# Side-chain swaps in a minibinder for ubiquitin-conjugating enzyme E2 2

The target was ubiquitin-conjugating enzyme E2 2.

Target sequence: MSTAARRRLMRDFKRMQTDPPAGVSASPVPDNVMTWNAVIIGPADTPFEDGTFRLVMHFEEQYPNKPPAVKFISEMFHPNVYATGELCLDILQNRWSPTYDVAAVLTSIQSLLNDPNTGSPANVEASNLYKDNRKEYTKRVRETVEKSWLD

Starting minibinder: MIEEEIEELLKKLNKEQKEILEEFKEEIEEAEKGGDEEEVEEFKEILQIMLELFLDFIREQKQ

Here is the predicted structure of the unmutated complex.
Amino acid sequence: MSTAARRRLMRDFKRMQTDPPAGVSASPVPDNVMTWNAVIIGPADTPFEDGTFRLVMHFEEQYPNKPPAVKFISEMFHPNVYATGELCLDILQNRWSPTYDVAAVLTSIQSLLNDPNTGSPANVEASNLYKDNRKEYTKRVRETVEKSWLD
Amino acid sequence: MIEEEIEELLKKLNKEQKEILEEFKEEIEEAEKGGDEEEVEEFKEILQIMLELFLDFIREQKQ
């Protein structure tokens, strides 16, 4: 019963080991393969550039029919990331498809870093600065980038 | 000597890790019976990658 989720996750791991997207990495926790550690490198030419942002992914037995729960462990300043580290991304909610894998999820989160959705913010302060004061927004984001290097 | 080290490390696998390895071993056997050579090779690659992950983790804890 639980083997379908684990089988898909192991194929996802093979993909991440043999053909990873640029700037992302992920692997299962060795003693609990339903939990993964991941890293997203902030894309060049964005406020997040060179940040090493750590995430945790939790999979349930219904995966891939149910999306993973994803949470930033690194401190983030982004319109769509809650103070808890949880993020608001449509493919992790009502736009999930069983065809998405770990690589696709991480790539989408990396893209979200430079293309925030300000229509329904998880972090109102970050959203307001993004819209109204990009200089201060960038300063706040760069502070989190520097923190990501220390943790 | 290397084979003996691997056998000792395999004894340290937890229940979940052993179940995963056994599940893929069974998948390989079923794919072999079905004659699906591509599926056999895919599952063998996955098994090897998972075993290396588990063994590297155990080796690091021995540090």

All structures and binding effects described here were computed, not measured.

## Round 1: E27->Q/L53->G

The binder bearing E27->Q/L53->G was predicted to stick to the target worse than the starting design, which remained the template. Binder E27, in helix 2, had formed a salt bridge with target R7, while L53, in helix 3, had rested against target F13, P28 and P30. The variant could not be placed reliably. Glycine removes a hydrophobic side chain and tends to loosen helices, a plausible cause, though neither swap was tested alone.

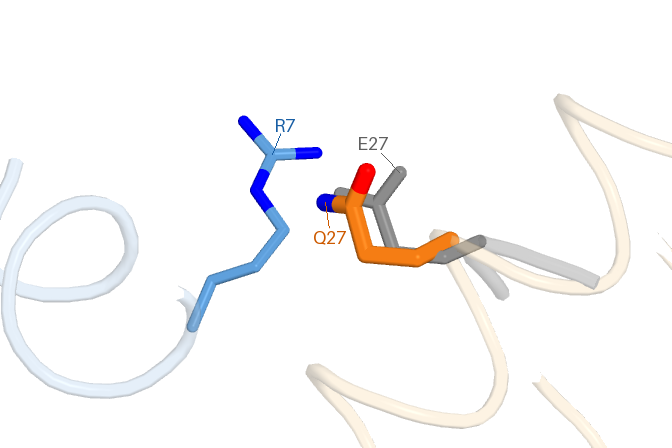
E27->Q near target R7, overlaid on the earlier pose, with the old side chain gray, the new one orange and the target's residues blue. In every panel, a dashed line is a polar contact in that particular model; some don't hold up in repeat predictions, and the text doesn't count them.

## Round 2: F24->W

Due to F24->W, the predicted interaction was undermined, and the swap was dropped. The phenylalanine in binder helix 2 had lain against target M10. With tryptophan, no dependable binding arrangement emerged, perhaps because the larger ring did not fit.

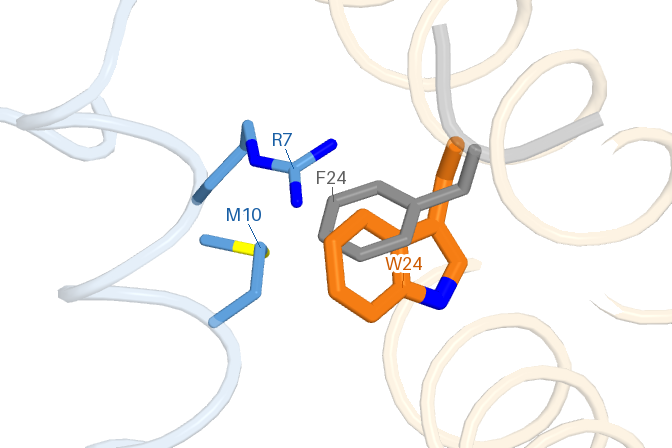
F24->W beside target R7 and M10.

## Round 3: E23->N/F54->M

Owing to E23->N/F54->M, the modelled complex weakened, so the template stood. Binder E23, in helix 2, had no consistent partner, whereas F54, in helix 3, had covered target P30 and V33. Trading a rigid ring for a flexible chain may have hurt, but the variant's position was uncertain and either swap could have contributed.

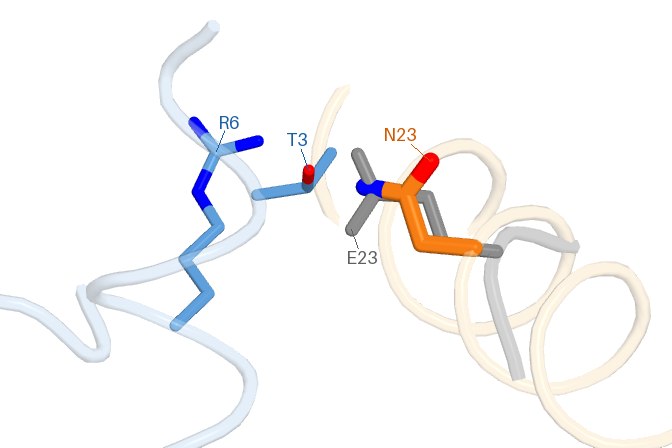
E23->N near target T3 and R6, overlaid on the earlier pose.

## Round 4: L53->Y

Our model suggested that L53->Y enhanced recognition of the target, and this variant became the template. Tyrosine kept leucine's contacts with target F13, P28 and P30, reached S27, and hydrogen-bonded to the backbone of P28. The patch seemed to suit a ring that could cover nonpolar surface while offering a hydroxyl to exposed backbone. Elsewhere, binder E16 gained a salt bridge with target R6.

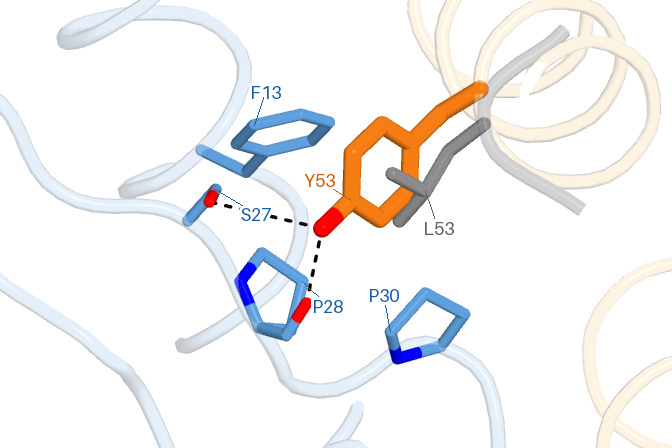
L53->Y among target F13, S27, P28 and P30.

## Round 5: E16->L

The binder bearing E16->L was expected to stick far worse than the template and was discarded. In helix 2, the glutamate had paired with target R6 and hydrogen-bonded to the backbone of target V33. Leucine's side chain can do neither, which may explain why the variant found no convincing placement.

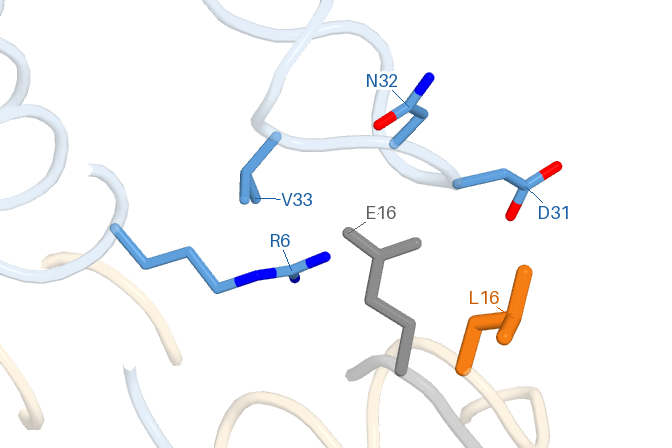
E16->L with target R6, D31, N32 and V33.

## Round 6: N14->L/E27->Q

Due to N14->L/E27->Q, the computed interaction suffered, and the pair was not kept. Binder N14, in a loop, had only grazed target D31, while binder E27 had leaned on target R7 and paired with its charge. With no trustworthy structure for the variant, the contacts could not show which swap was responsible.

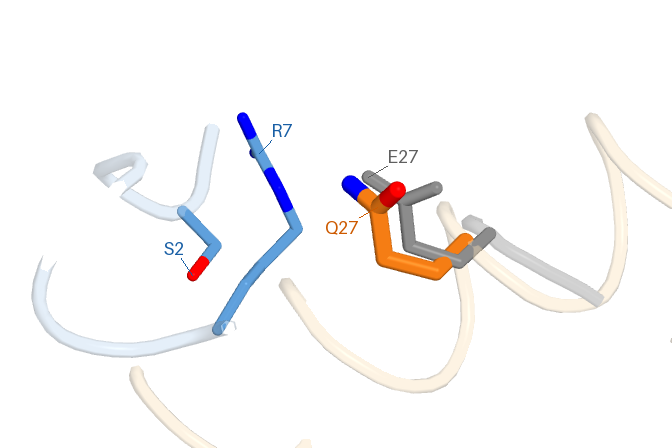
E27->Q near target S2 and R7, superimposed on the earlier pose.

## Round 7: F24->Y/E42->T

Owing to F24->Y/E42->T, the complex was predicted to weaken, leaving the template unchanged. Binder Y24 kept the ring's contacts with target R7 and M10 and added a hydrogen bond to the R7 backbone. In helix 3, however, T42 only brushed target R11, where E42 had made a salt bridge. The lost charge pair may have outweighed the new bond, though the effects were not separated.

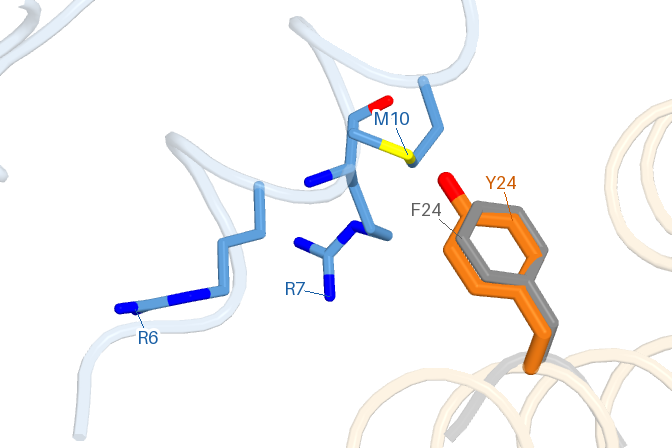
F24->Y beside target R6, R7 and M10.

## Round 8: Q17->Y

Our model suggested that Q17->Y severely hindered recognition, and it was rejected. Binder Q17, in helix 2, had hydrogen-bonded to the backbone of target P30. The variant had no well-defined binding mode, possibly because a bulky ring could not sit where the slender amide had.

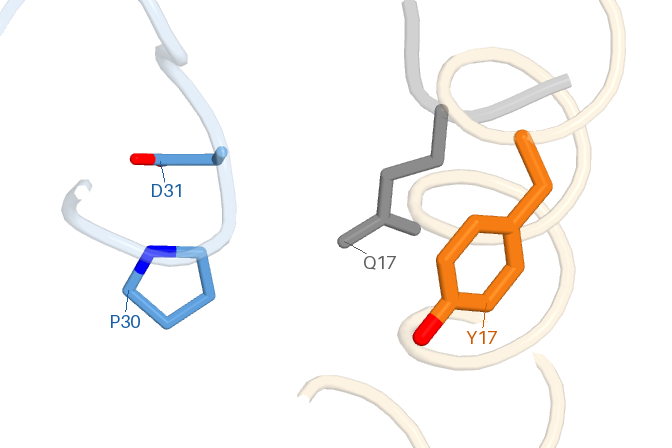
Binder Q17->Y next to target P30 and D31.

## Round 9: F43->W

The binder bearing F43->W was predicted to stick about as well as the template, which was retained. In helix 3, tryptophan touched target R7 in addition to phenylalanine's partner, R11. Binder E23 gained a salt bridge with target R6, and binder E27 a hydrogen bond to target S2.

Meanwhile, binder E16 settled against target D31 and lost its bonds to target R6 and V33, and binder Q17 lost its bond to target P30. The gains and losses may have cancelled.

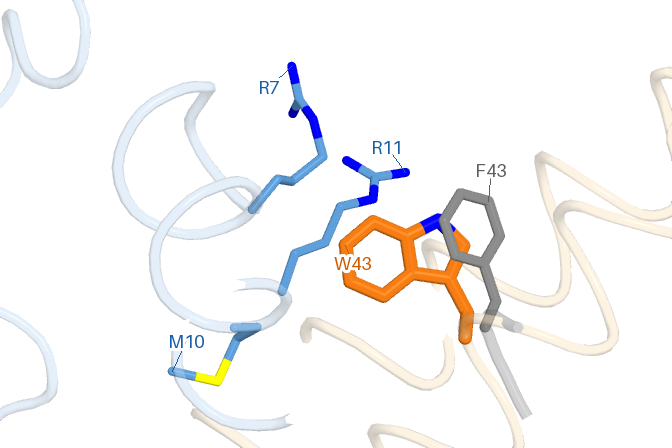
F43->W with target R7, M10 and R11.

## Round 10: I46->D/Y53->F

Due to I46->D/Y53->F, the modelled interaction was badly undermined, and both swaps were dropped. Binder I46, in helix 3, had nestled among target M10, R11 and K14. Aspartate might seem a match for those basic neighbours, but their long nonpolar stems probably suited isoleucine better. Phenylalanine at binder position 53 also removed the hydroxyl that bonded to target P28. The variant could not be positioned with confidence, and either loss could have mattered.

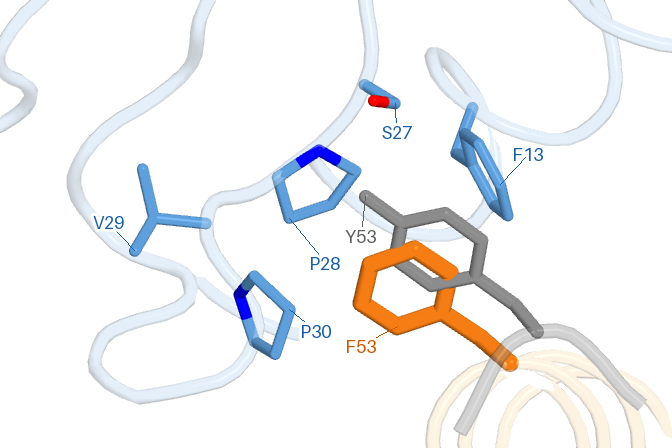
Y53->F among target F13, S27, P28, V29 and P30.

## Round 11: F57->W

Owing to F57->W, the predicted complex strengthened, giving a new template. Near the end of binder helix 3, phenylalanine had contacted target P30, and tryptophan extended that coverage to D31. The broader ring plausibly made better use of this target loop, even though binder E16 lost its hydrogen bond to the backbone of target V33.

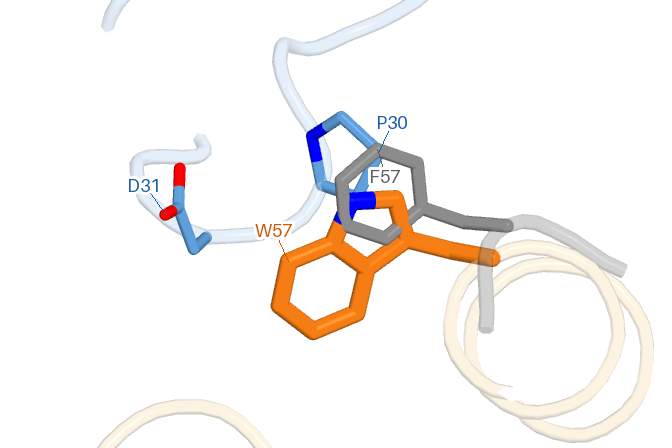
F57->W beside target P30 and D31.

## Round 12: Y53->D

Our model suggested that Y53->D greatly hindered recognition, so tyrosine stayed. It had lain across target F13, S27, P28 and P30, hydrogen-bonding to S27 and the P28 backbone. Aspartate gave no credible placement, probably because it was too short to span the patch and brought a charge to a largely nonpolar surface.

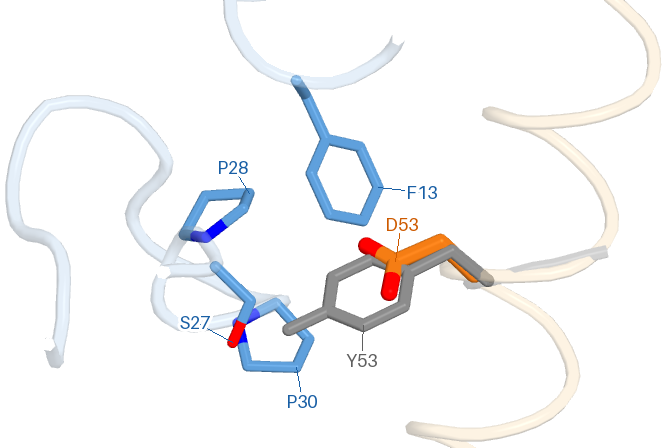
Y53->D with target F13, S27, P28 and P30, overlaid on the earlier pose.

## Round 13: Q17->F

The binder bearing Q17->F was computed to stick far worse than the template and was set aside. Phenylalanine cannot reproduce glutamine's hydrogen bond to the backbone of target P30, and the variant's position was unresolved. As with tyrosine, a ring seemed a poor substitute for the amide.

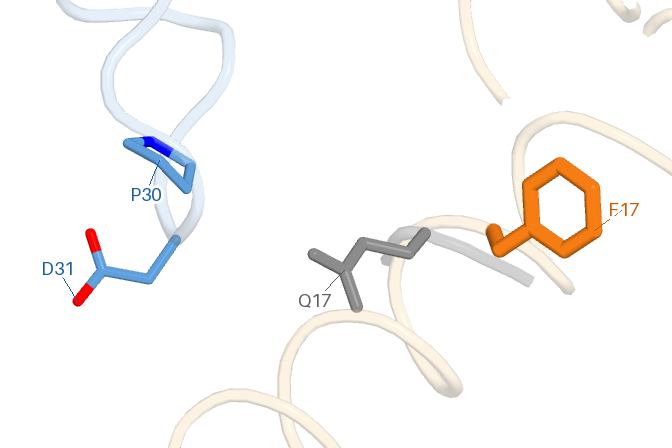
Binder Q17->F next to target P30 and D31.

## Round 14: E23->D/E27->Q

Due to E23->D/E27->Q, the predicted interaction was reinforced, and both swaps entered the template. By this stage both binder glutamates had been forming salt bridges with target R7. The shorter D23 kept its bridge but gave up packing against target S2 and R7, while Q27 stayed against R7 without a charge. Binder E16 also packed against target V33 and regained its backbone hydrogen bond there.

One acidic partner may have been enough for target R7. E27->Q had appeared in two losing pairs, a reminder that a pair's result need not apply to each member.

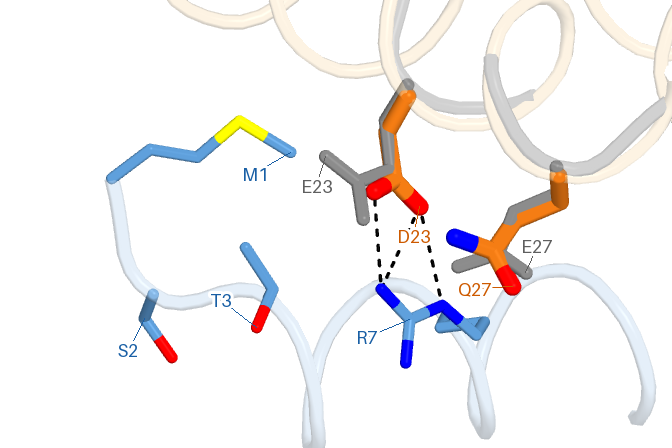
E23->D/E27->Q with target M1, S2, T3 and R7.

## Round 15: M50->V/K62->L

Owing to M50->V/K62->L, the modelled complex strengthened, and this helix 3 pair was carried forward. Binder V50 kept methionine's contact with target M10 but no longer reached F13, and position 62 had no lasting contact before or after. Binder I49 gained a contact with target Q17, while binder Y53 stopped packing against target S27. A smaller side chain may have let the helix settle differently, but the contacts did not clearly explain the gain.

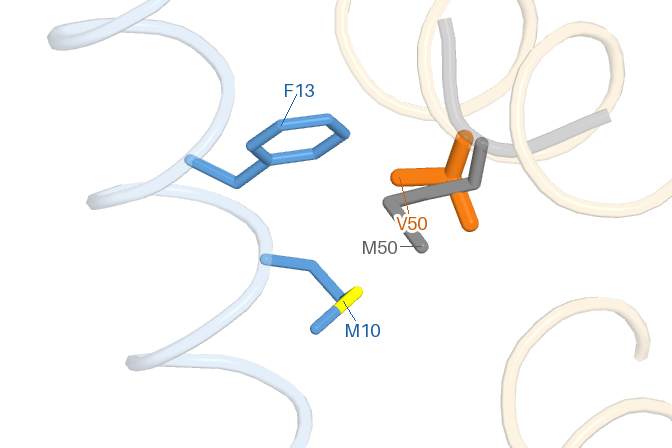
M50->V beside target M10 and F13.

## Round 16: Q17->K

Our model suggested that Q17->K sharply hindered recognition, and the binder kept its glutamine. Lysine lost the hydrogen bond to target P30 and merely skimmed D31, despite their opposite charges. Binder N14 also lost its bond to the backbone of target D31, and binder E16 lost its hold on target V33. The swap appeared to unsettle the fit along this whole loop.

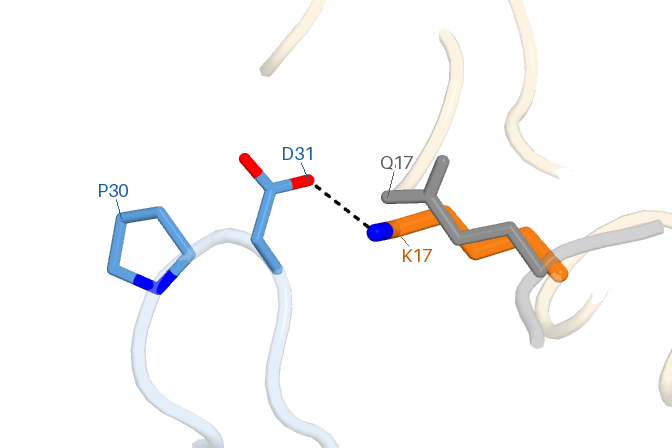
Binder Q17->K near target P30 and D31.

## Round 17: F43->L/E45->Q

The binder bearing F43->L/E45->Q was expected to stick about as well as the template and was not adopted. Either residue at binder position 43 scarcely reached target R11. Nearby in helix 3, Q45 still rested on target K14, with a hydrogen bond replacing the salt bridge. Binder E39 gained a salt bridge with target R11 and binder Y53 again packed against target S27, possibly offsetting any cost.

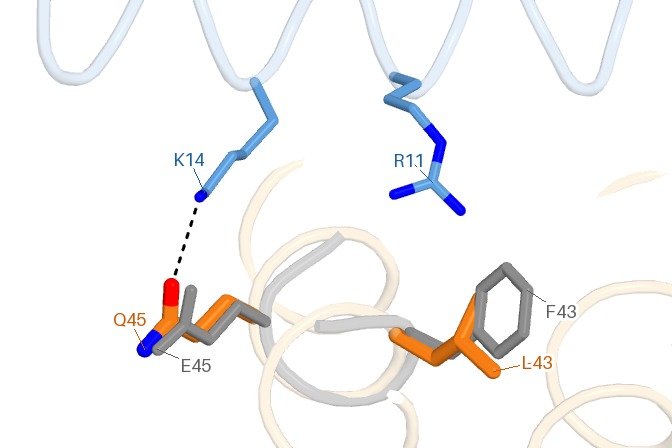
F43->L/E45->Q with target R11 and K14.

## Round 18: Q17->V/Y53->I

Due to Q17->V/Y53->I, the computed interaction was severely undermined, so the template held. These branched, nonpolar side chains could not supply the hydrogen bonds that binder Q17 had made to target P30, or that binder Y53 had made to target S27 and P28. No reliable complex emerged, and both losses may have contributed.

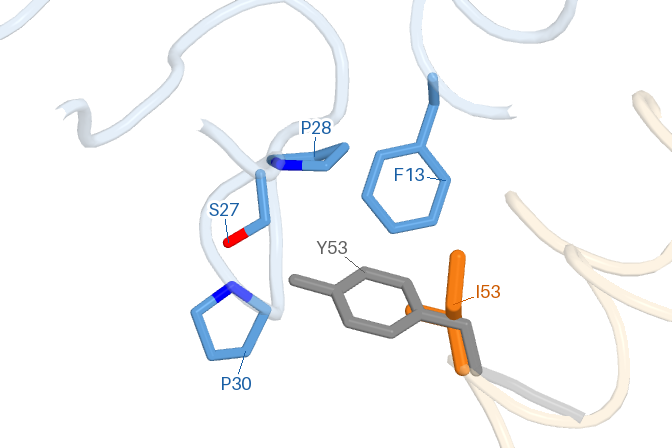
Y53->I among target F13, S27, P28 and P30.

## Round 19: E42->D

With E42->D, the complex was predicted to hold together much as before, and the template kept its glutamate. Binder D42 preserved the salt bridges with target R11 and K14 while giving up the packing against K14. Charge therefore seemed to matter more than length here.

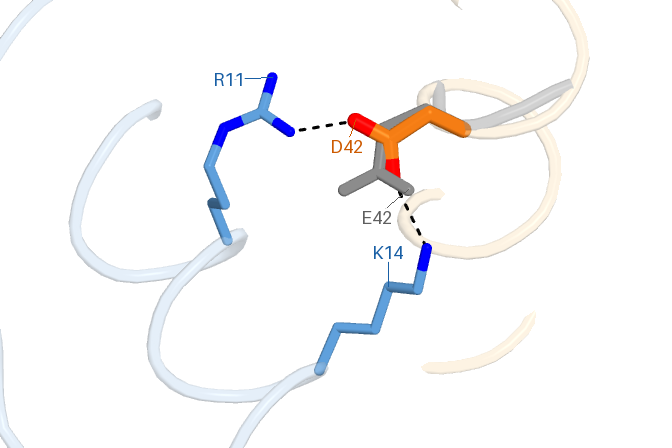
E42->D beside target R11 and K14.

## What this target wants from a binder

The best design was the template from round 15, carrying E23->D/E27->Q/M50->V/L53->Y/F57->W/K62->L. It was predicted to bind far better than the starting design, with a confidently modelled interface.

Final sequence: MIEEEIEELLKKLNKEQKEILEDFKEQIEEAEKGGDEEEVEEFKEILQIVLEYFLDWIREQLQ

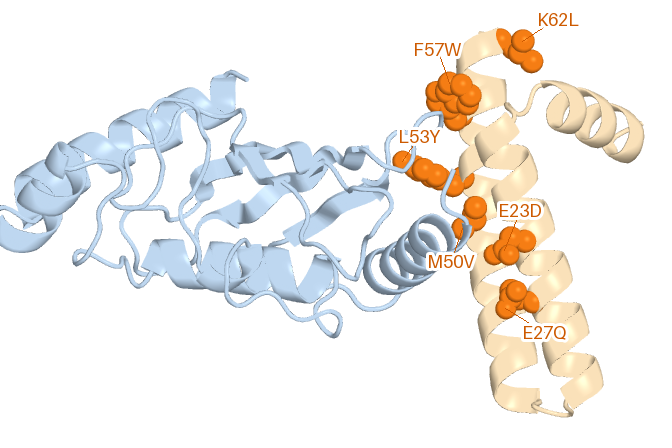
The whole final complex, with the target pale blue, the binder pale orange and the side chains that differ from the start as orange spheres.

The predictions favored aromatic residues around target P30. Binder Y53 combined a ring against target F13, P28 and P30 with hydrogen bonds to S27 and the P28 backbone, and binder W57 reached across target P30 and D31. Each helped as a single swap. Binder F54 covered target P30 and V33. The same loop's backbone took hydrogen bonds from binder N14, E16 and Q17, and every variant that replaced this glutamine fared far worse.

Along the target's helix, the favored design placed hydrophobic I20, F24, I46, I49 and V50 around target M10 and F13. Acids flanked them: binder E16 met target R6, D23 met target R7, E42 met target R11 and K14, and E45 met target K14. Not every charge seemed necessary, since glutamine at binder position 27 or 45 was tolerated in some pairings. Position 43 was also permissive.

The predictions argued against rings or lysine at binder position 17, leucine at 16, tryptophan at 24 and aspartate at 53. Less certainly, because the evidence came from paired swaps, they also discouraged aspartate at 46, threonine at 42, methionine at 54, and glycine, phenylalanine or isoleucine at 53.